# Designing a nanobody against a sodium pump beta subunit

The target is the sodium/potassium-transporting ATPase subunit beta from Clupeocephala.

Target sequence: MFTCSAYNDSHQVQLNDDCPPDQYFIQEDSGEVRNNPKRSCQFNRTMLGDCSGLEDRFYGYSKAQPCILIKLNRVIGMLPGKDGQSPYVTCGAKKEDREKTGPLAYFPVNATFNLMYYPYYGKKAQVNYTQPLVAVKFLNASLNTDINMECKVTSNTLLAGSERDKFAGRVSFKLRIDGQEAQ

Starting nanobody, numbered sequentially along the chain: QVQLQESGGGLVQAGGSLRLSCTVSGRTSSDFVMGWFRQAAGKGREFVAAMDWDGGSTYHTDSVKGRFTISKDSAKNTMYLQMNSLKPEDTAVYYCAHAAGGNINVTSEMYLNWGQGTQVTVSS

Modelled complex:
């Protein structure tokens, strides 16, 4: 379950930086002094909008409008975009299941993993690292049926070769929302 | 390059009807979604309705459900928004929008191409 304590706005302001968006947060060691621990950028709970848990403590599940959280695998040193273009998420279904998925909403609204959260320096070096998330909310998905979903992360580094194919990674899953239709 | 042109806006009395059109030209993907958004003075852009062009699925926001109907004429590459039982709060600039892929999105940032907008004014 998503916990709110690490993503709490006051916690993030206390521990992490307000970083400029759309650029990497490069933290080089200098001379004989190491830059440890590395600093991290704020990812506040409010960035997740309707999926933040602030206005809807059930993250949409009580209204059959679930929020699904998407994250990138944490790879030390990964640079998932270039020229200031952050990777972004799209989710969908094959044509046969599209009526079942219904409309989707994304949070943050641009559905990006901002470049300011990268590179990741690792667990030991970045003790306060808060992983950026993208939420996808299903606003009117069909009940009581399996829906075969695929979410894709797209980045401009996909054009650079096979190792960068990891940034265009795809995750497939089955979504089933059980509900009751009254007679 | 997809290009969109709205038409059909105007002044109408409350309770009246209006039909907006959006002509789609240029190169489109095999799968796409068309949507209607509106922006009232001093407010952000609000989702109104959208459709999966070839799949036929539609979605309307709750405030217009039962009053507005999205439809299309594939031969004319034209999307429509039939607006019935209009209220003063429907007053806005209405935009049509295009997104690649067949899944309907209510988030305006997911739409790549936009028309220039058509004004709808509903008088009381």
């Amino acid at each position: 379950m998503f916990t709110c304590s690490a993503y709490n706005d006051s916690h993030q302001v206390q521990l992490n930086d307000d970083c400029p968006p759309d650029q990497y947060f490069i933290q080089e060691d200098s001379g004989e002094v190491r830059n440890n621990p590395k600093r991290s950028c704020q990812f506040n709970r409010t960035m997740l909008g309707d999926c933040s848990g602030l206005e809807d403590r059930f993250y949409g599940y009580s209204k059959a409008q679930p929020c699904i959280l998407i994250k990138l695998n944490r790879v030390i040193g990964m640079l998932p975009g270039k020229d200031g273009q952050s990777p972004y998420v799209t989710c969908g279904a094959k044509k046969e299941d599209r009526e079942k998925t219904g409309p989707l909403a994304y949070f943050p609204v641009n559905a990006t993993f901002n470049l300011m959260y990268y590179p990741y320096y690792g667990k030991k070096a970045q003790v306060n690292y808060t992983q950026p998330l993208v939420a996808v909310k299903f606003l009117n998905a069909s009940l009581n049926t399996d829906i075969n979903m695929e979410c894709k992360v797209t980045s401009n580094t996909l054009l650079a070769g096979s190792e960068r194919d990891k940034f265009a990674g795809r995750v497939s899953f089955k979504l089933r929302i059980d509900g009751q239709e009254a007679q | 390059q997809v290009q969109l042109q709205e038409s059909g806006g105007g002044l109408v009395q409350a309770g009246g009807s209006l039909r907006l059109s959006c002509t789609v030209s240029g190169r489109t993907s095999s799968d796409f979604v068309m949507g209607w958004f509106r922006q009232a003075a001093g407010k952000g852009r609000e989702f109104v309705a959208a459709m999966d062009w070839d799949g036929g699925s539609t979605y309307h926001t709750d405030s217009v459900k039962g009053r507005f109907t999205i439809s299309k004429d594939s031969a004319k590459n034209t999307m429509y928004l039939q607006m019935n039982s209009l209220k003063p709060e429907d007053t806005a600039v209405y935009y049509c929008a295009h997104a690649a892929g067949g899944n309907i999105n209510v988030t305006s940032e997911m739409y790549l191409n936009w028309g220039q907008g058509t004004q709808v004014t509903v008088s009381s």

Nothing here is measured in a laboratory: the structures and all effects on binding are computed predictions.

## 1. G102A+M110L

Q: What happens when the nanobody's CDR3 loop takes the replacements G102A+M110L?

A: The calculation strongly disfavors this candidate against the start, which remains the working design. Binder G102 originally grazes target R98, and binder M110 rests against target Y106. The new complex cannot be modelled reliably, so its contacts are unknown and neither replacement can be singled out.

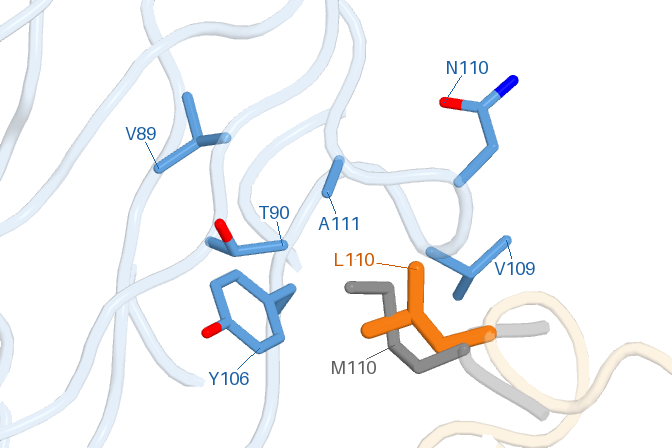
Binder M110L beside target Y106, V109 and A111, with the old side chain gray, the new one orange and target residues blue. These views use one predicted model apiece and draw its polar contacts as dashes; the discussion ignores those that don't recur across predictions.

## 2. T107L

Q: How does T107L, also in CDR3, fare alone?

A: It is predicted to bind far more weakly and is dropped. The threonine hydrogen-bonds to the backbone of target Y106 and leans on target V109. Leucine's side chain cannot form such a bond, a plausible cause, although no dependable model of the new complex emerges.

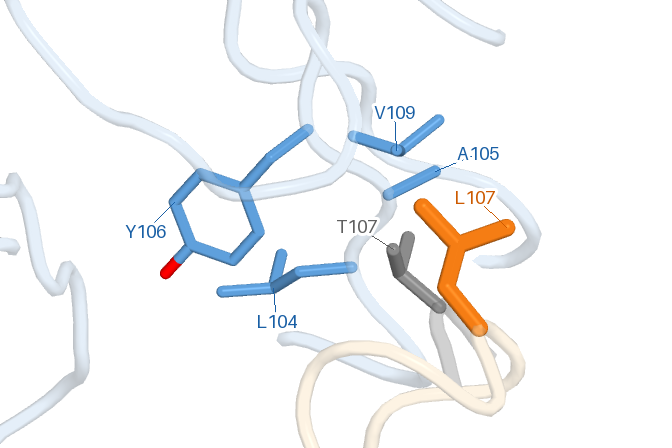
Binder T107L with target A105, Y106 and V109.

## 3. S57K+N105Q

Q: What about S57K+N105Q, which changes CDR2 and CDR3 together?

A: The pair underperforms badly in silico and is not kept. Binder S57 only brushes target E99, as binder N105 does target L104 and Y106. A lysine near a glutamate might seem attractive, but the candidate has no trustworthy placement, and those faint original contacts do not explain why.

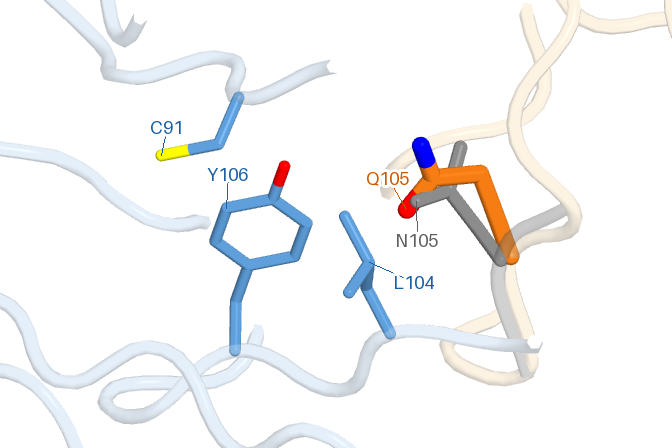
Binder N105Q with target C91, L104 and Y106.

## 4. D52S+V106L

Q: What does D52S+V106L, again spanning CDR2 and CDR3, do?

A: It is expected to hurt greatly, so the working design stands. Binder D52 has no stable partner on the target at this stage. Binder V106 bonds backbone to backbone with target L104 and nestles against target A105 and L139. Leucine may fit poorly there, but the new arrangement is uncertain and D52S could also be responsible.

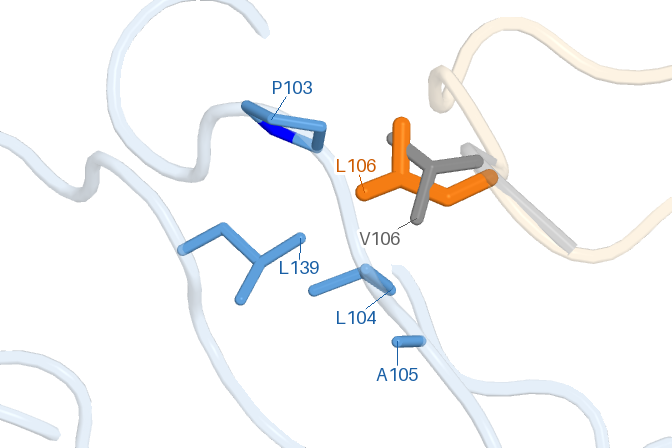
Binder V106L with target L104, A105 and L139.

## 5. D31N+N105D

Q: D31N+N105D removes a negative charge from CDR1 and adds one to CDR3. What follows?

A: Much weaker binding is predicted, and both replacements are discarded. Binder D31 forms salt bridges with target K95 and R98, which neutral asparagine cannot reproduce. That loss is a reasonable suspect, though binder N105 changes too and the resulting complex is too uncertain to inspect.

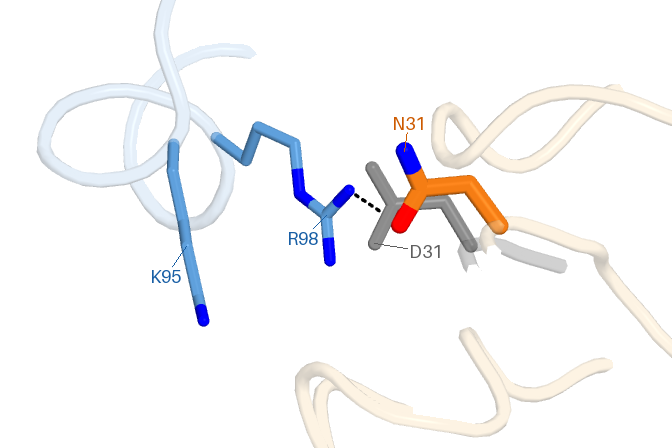
Binder D31N with target K95 and R98.

## 6. N103K

Q: How does CDR3 respond to N103K?

A: This replacement is heavily disfavored by the calculation and is left behind. The asparagine lies against target G92 and hydrogen-bonds to target T101 and the backbone of target A93. A long, charged lysine probably cannot stand in for an amide that both donates and accepts hydrogen bonds, but there is no reliable structure to check.

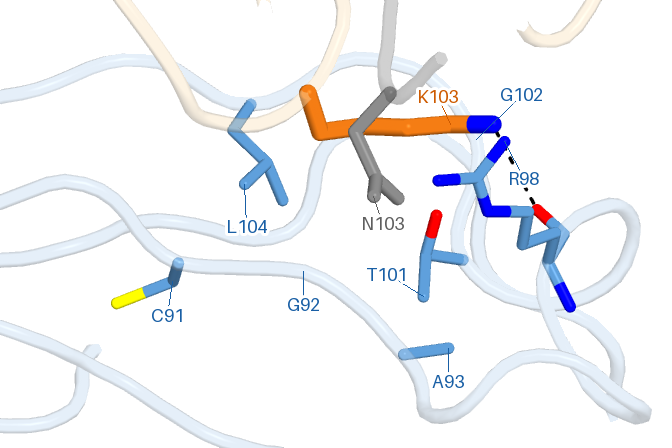
Binder N103K with target G92, A93, R98 and T101.

## 7. G55L+T107N

Q: What comes of G55L+T107N, in CDR2 and CDR3 respectively?

A: The candidate is predicted to bind far more tightly and becomes the working design. Binder G55 has no lasting contact, whereas L55 lies against target K95 and R98, presumably along their hydrocarbon stems. Binder N107 preserves the hydrogen bond to the backbone of target Y106, and its packing shifts from target V109 to A105 and Y106. That fits a need for a polar side chain here, which leucine lacked in candidate 2.

Elsewhere, binder D52 gains a salt bridge to target R98, binder D54 gains one to target K95, and binder M110 reaches target A111. Since the replacements arrive together, neither earns the credit alone.

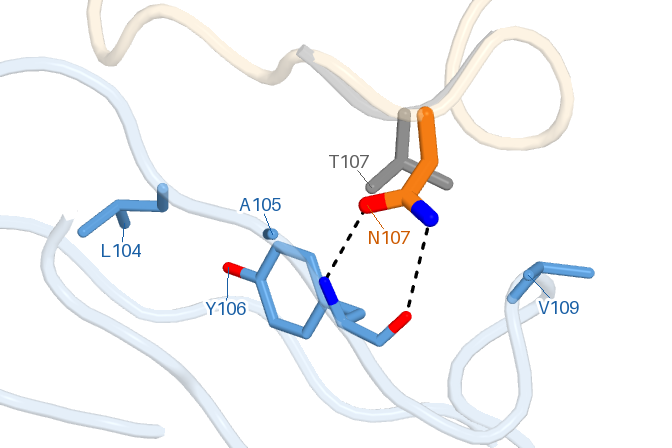
Binder T107N with target A105, Y106 and V109.

## 8. S57T+I104L

Q: How do the conservative replacements S57T+I104L, in CDR2 and CDR3, compare with the working design?

A: They underperform in silico and are not adopted. Binder S57 by now hydrogen-bonds to target E99, while threonine merely rests against it. Leucine at binder position 104 retains isoleucine's contact with target P103 and its backbone bond to target L104. Binder N103 gains contact with target L104, and binder M110 loses target A111. The missing hydrogen bond may account for the decline.

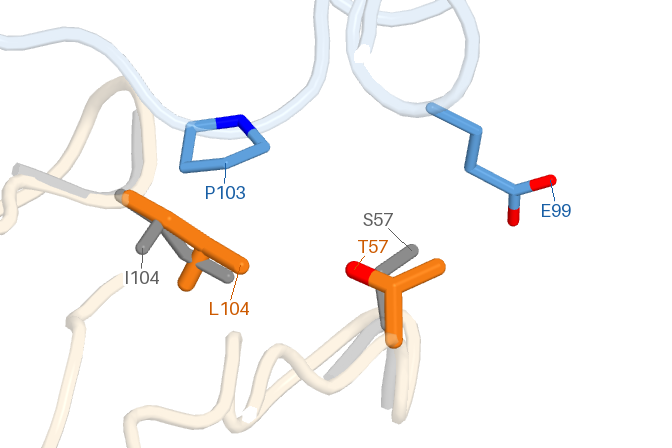
Binder S57T+I104L with target E99 and P103.

## 9. S57T+G102L

Q: What if the same CDR2 replacement has another CDR3 partner, in S57T+G102L?

A: This is also expected to hurt, and the working design is unchanged. Binder T57 again lacks the hydrogen bond to target E99. Binder L102 only skims target R98, as glycine does, and binder M110 adds a contact with target N110. Both threonine candidates point toward the value of serine's bond, though neither isolates it.

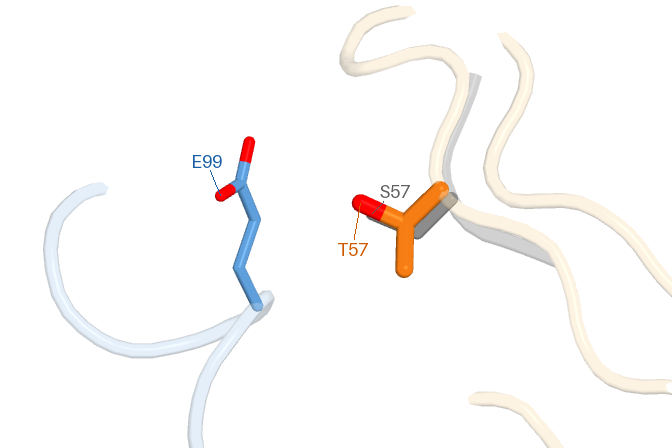
Binder S57T with target E99.

## 10. E109Q

Q: What is the effect of removing a CDR3 charge with E109Q?

A: Predicted binding is about the same, so glutamate stays. Either side chain sits against target V109 and N110, suggesting that this contact depends little on charge.

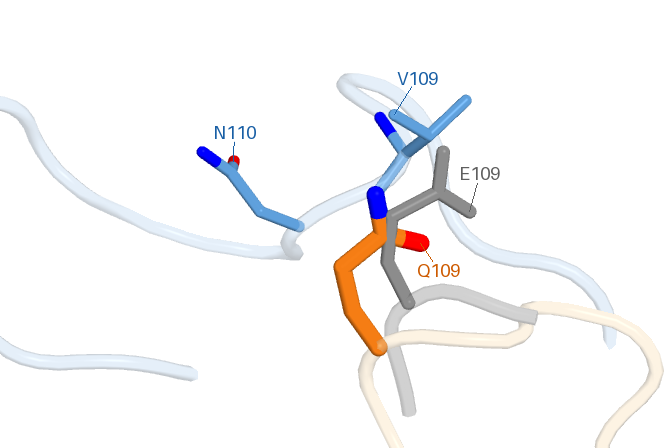
Binder E109Q with target V109 and N110.

## 11. G102R

Q: What does G102R bring to CDR3?

A: It underperforms by a wide margin in silico and is set aside. Arginine presses against target R98, which glycine hardly reaches, while binder N103 loses its contact with target G92. Like charges may repel, or the loop may need glycine's flexibility. The second reading would also fit the candidates carrying alanine or leucine here.

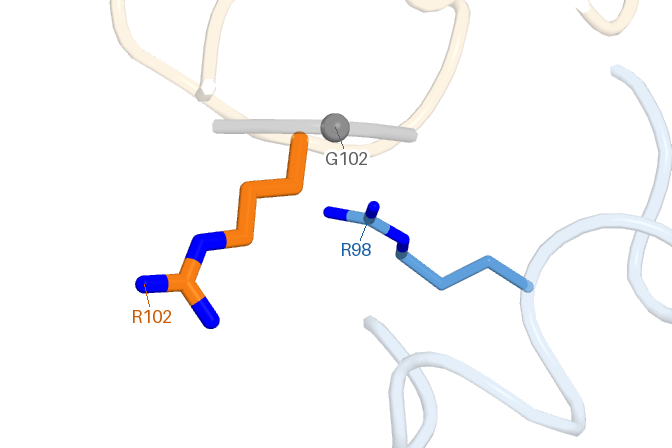
Binder G102R with target R98.

## 12. D52E+I104V

Q: D52E+I104V lengthens a CDR2 side chain and shortens one in CDR3. How does it do?

A: The calculation disfavors it, and neither replacement carries forward. Binder E52 still touches target R98 but loses aspartate's salt bridge, so reach may matter as well as charge. Binder V104 keeps the contacts with target P103 and L104. Binder N103 also rearranges: it leaves target G92, touches target T101 without a hydrogen bond, and bonds to the backbones of target R98 and G102. Either replacement could be responsible.

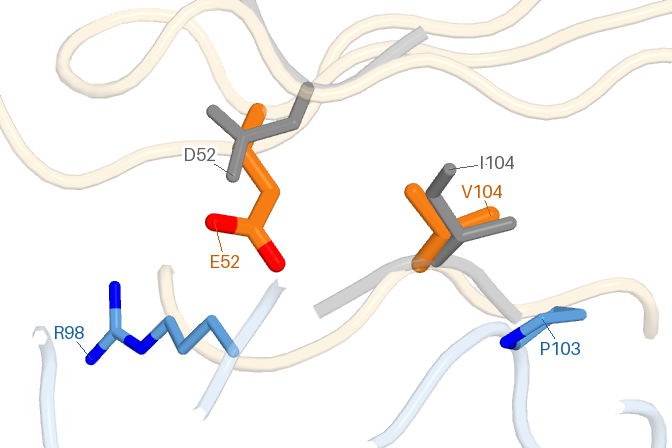
Binder D52E+I104V with target R98 and P103.

## 13. N103Q

Q: What happens when N103Q extends a CDR3 amide by one carbon?

A: It outperforms the working design in silico and takes its place. Asparagine contacts target G92 and R98 and hydrogen-bonds to target T101 and the A93 backbone. Glutamine keeps the T101 bond and trades the rest for a bond to the backbone of target G102 and contact with target L104. Binder N107 also gains a hydrogen bond to the backbone of target V109. Considering lysine's result here, extra length seems useful when it ends in a neutral amide.

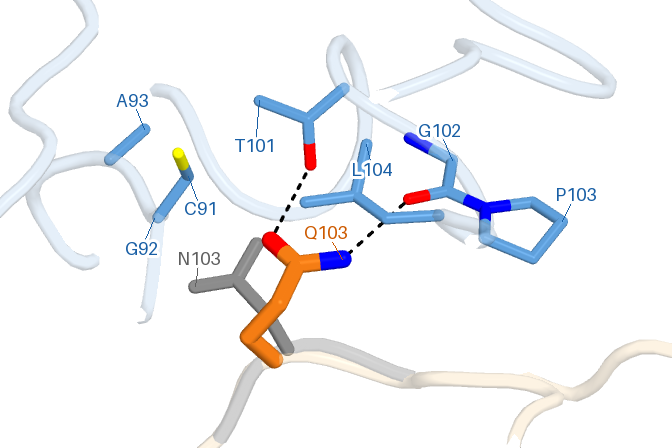
Binder N103Q with target A93, T101, G102 and L104.

## 14. D54W+E109L

Q: What results when D54W+E109L swaps acids in CDR2 and CDR3 for hydrophobic residues?

A: The candidate is predicted to bind more weakly and is not retained. Tryptophan gives up the salt bridge to target K95 and scarcely meets target R98. Target K95 also loses its bridge to binder D31 and its contact with binder L55, while binder N107 no longer packs against target V109. Binder L109 maintains the contacts with target V109 and N110, making disruption around K95 the likelier cause.

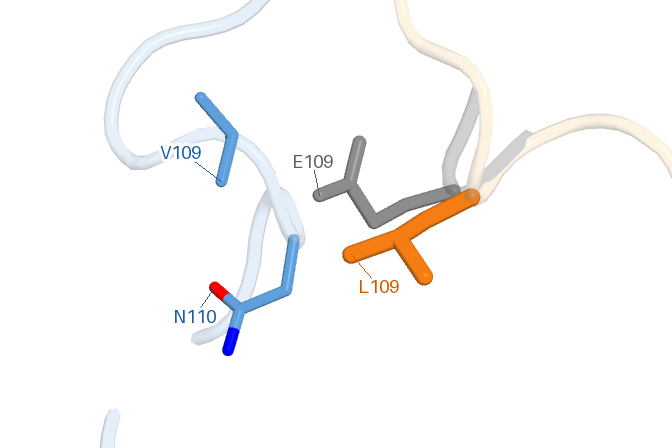
Binder E109L with target V109 and N110.

## 15. E109Q

Q: How does E109Q behave now that CDR3 carries Q103?

A: The calculation is again essentially indifferent, and binder E109 remains. Glutamine lies against target V109 and N110 just as glutamate does.

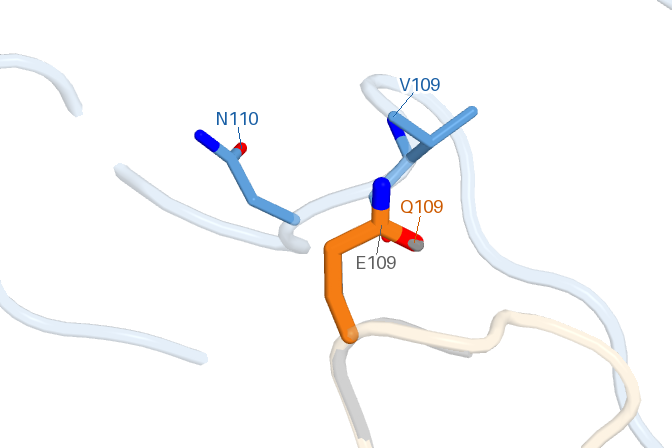
Binder E109Q alongside target V109 and N110.

## What the predictions favor

The best design is candidate 13, carrying G55L+N103Q+T107N. It is predicted to bind far more tightly than the start, and its interface is modelled with confidence.

Final sequence: QVQLQESGGGLVQAGGSLRLSCTVSGRTSSDFVMGWFRQAAGKGREFVAAMDWDLGSTYHTDSVKGRFTISKDSAKNTMYLQMNSLKPEDTAVYYCAHAAGGQINVNSEMYLNWGQGTQVTVSS

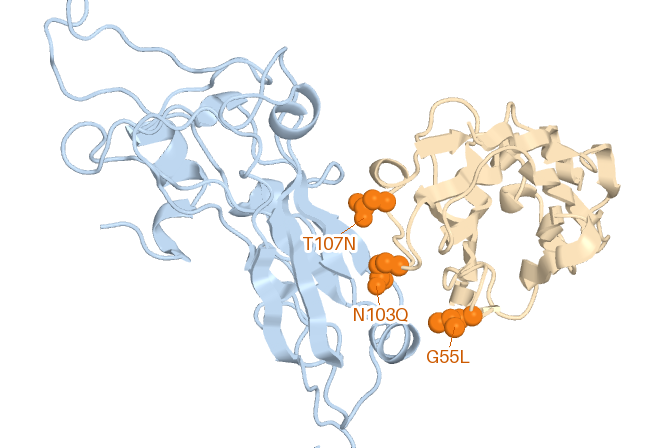
The final complex, with the target pale blue, the binder pale orange and the side chains of G55L+N103Q+T107N as orange spheres.

Around target K95 and R98, the predictions favor short acidic side chains at binder positions 31, 52 and 54, with leucine at 55 packing alongside. Serine at binder position 57 supplies a hydrogen bond to target E99, and binder Y59 covers target P103.

In CDR3, they favor neutral amides at binder positions 103 and 107, where glutamine and asparagine hydrogen-bond to the target's backbone. Between them, hydrophobic I104 and V106 pair with the backbone of target L104 and contact target P103, A105 and L139. Binder N105 and M110 rest on target Y106, while binder position 109 accepts glutamate or glutamine.

The clearest things to avoid in the binder are arginine at 102, lysine at 103 and leucine at 107, each strongly disfavored alone. Paired replacements suggest, less firmly, keeping glycine at 102 and serine at 57, and leaving the aspartate salt bridges intact.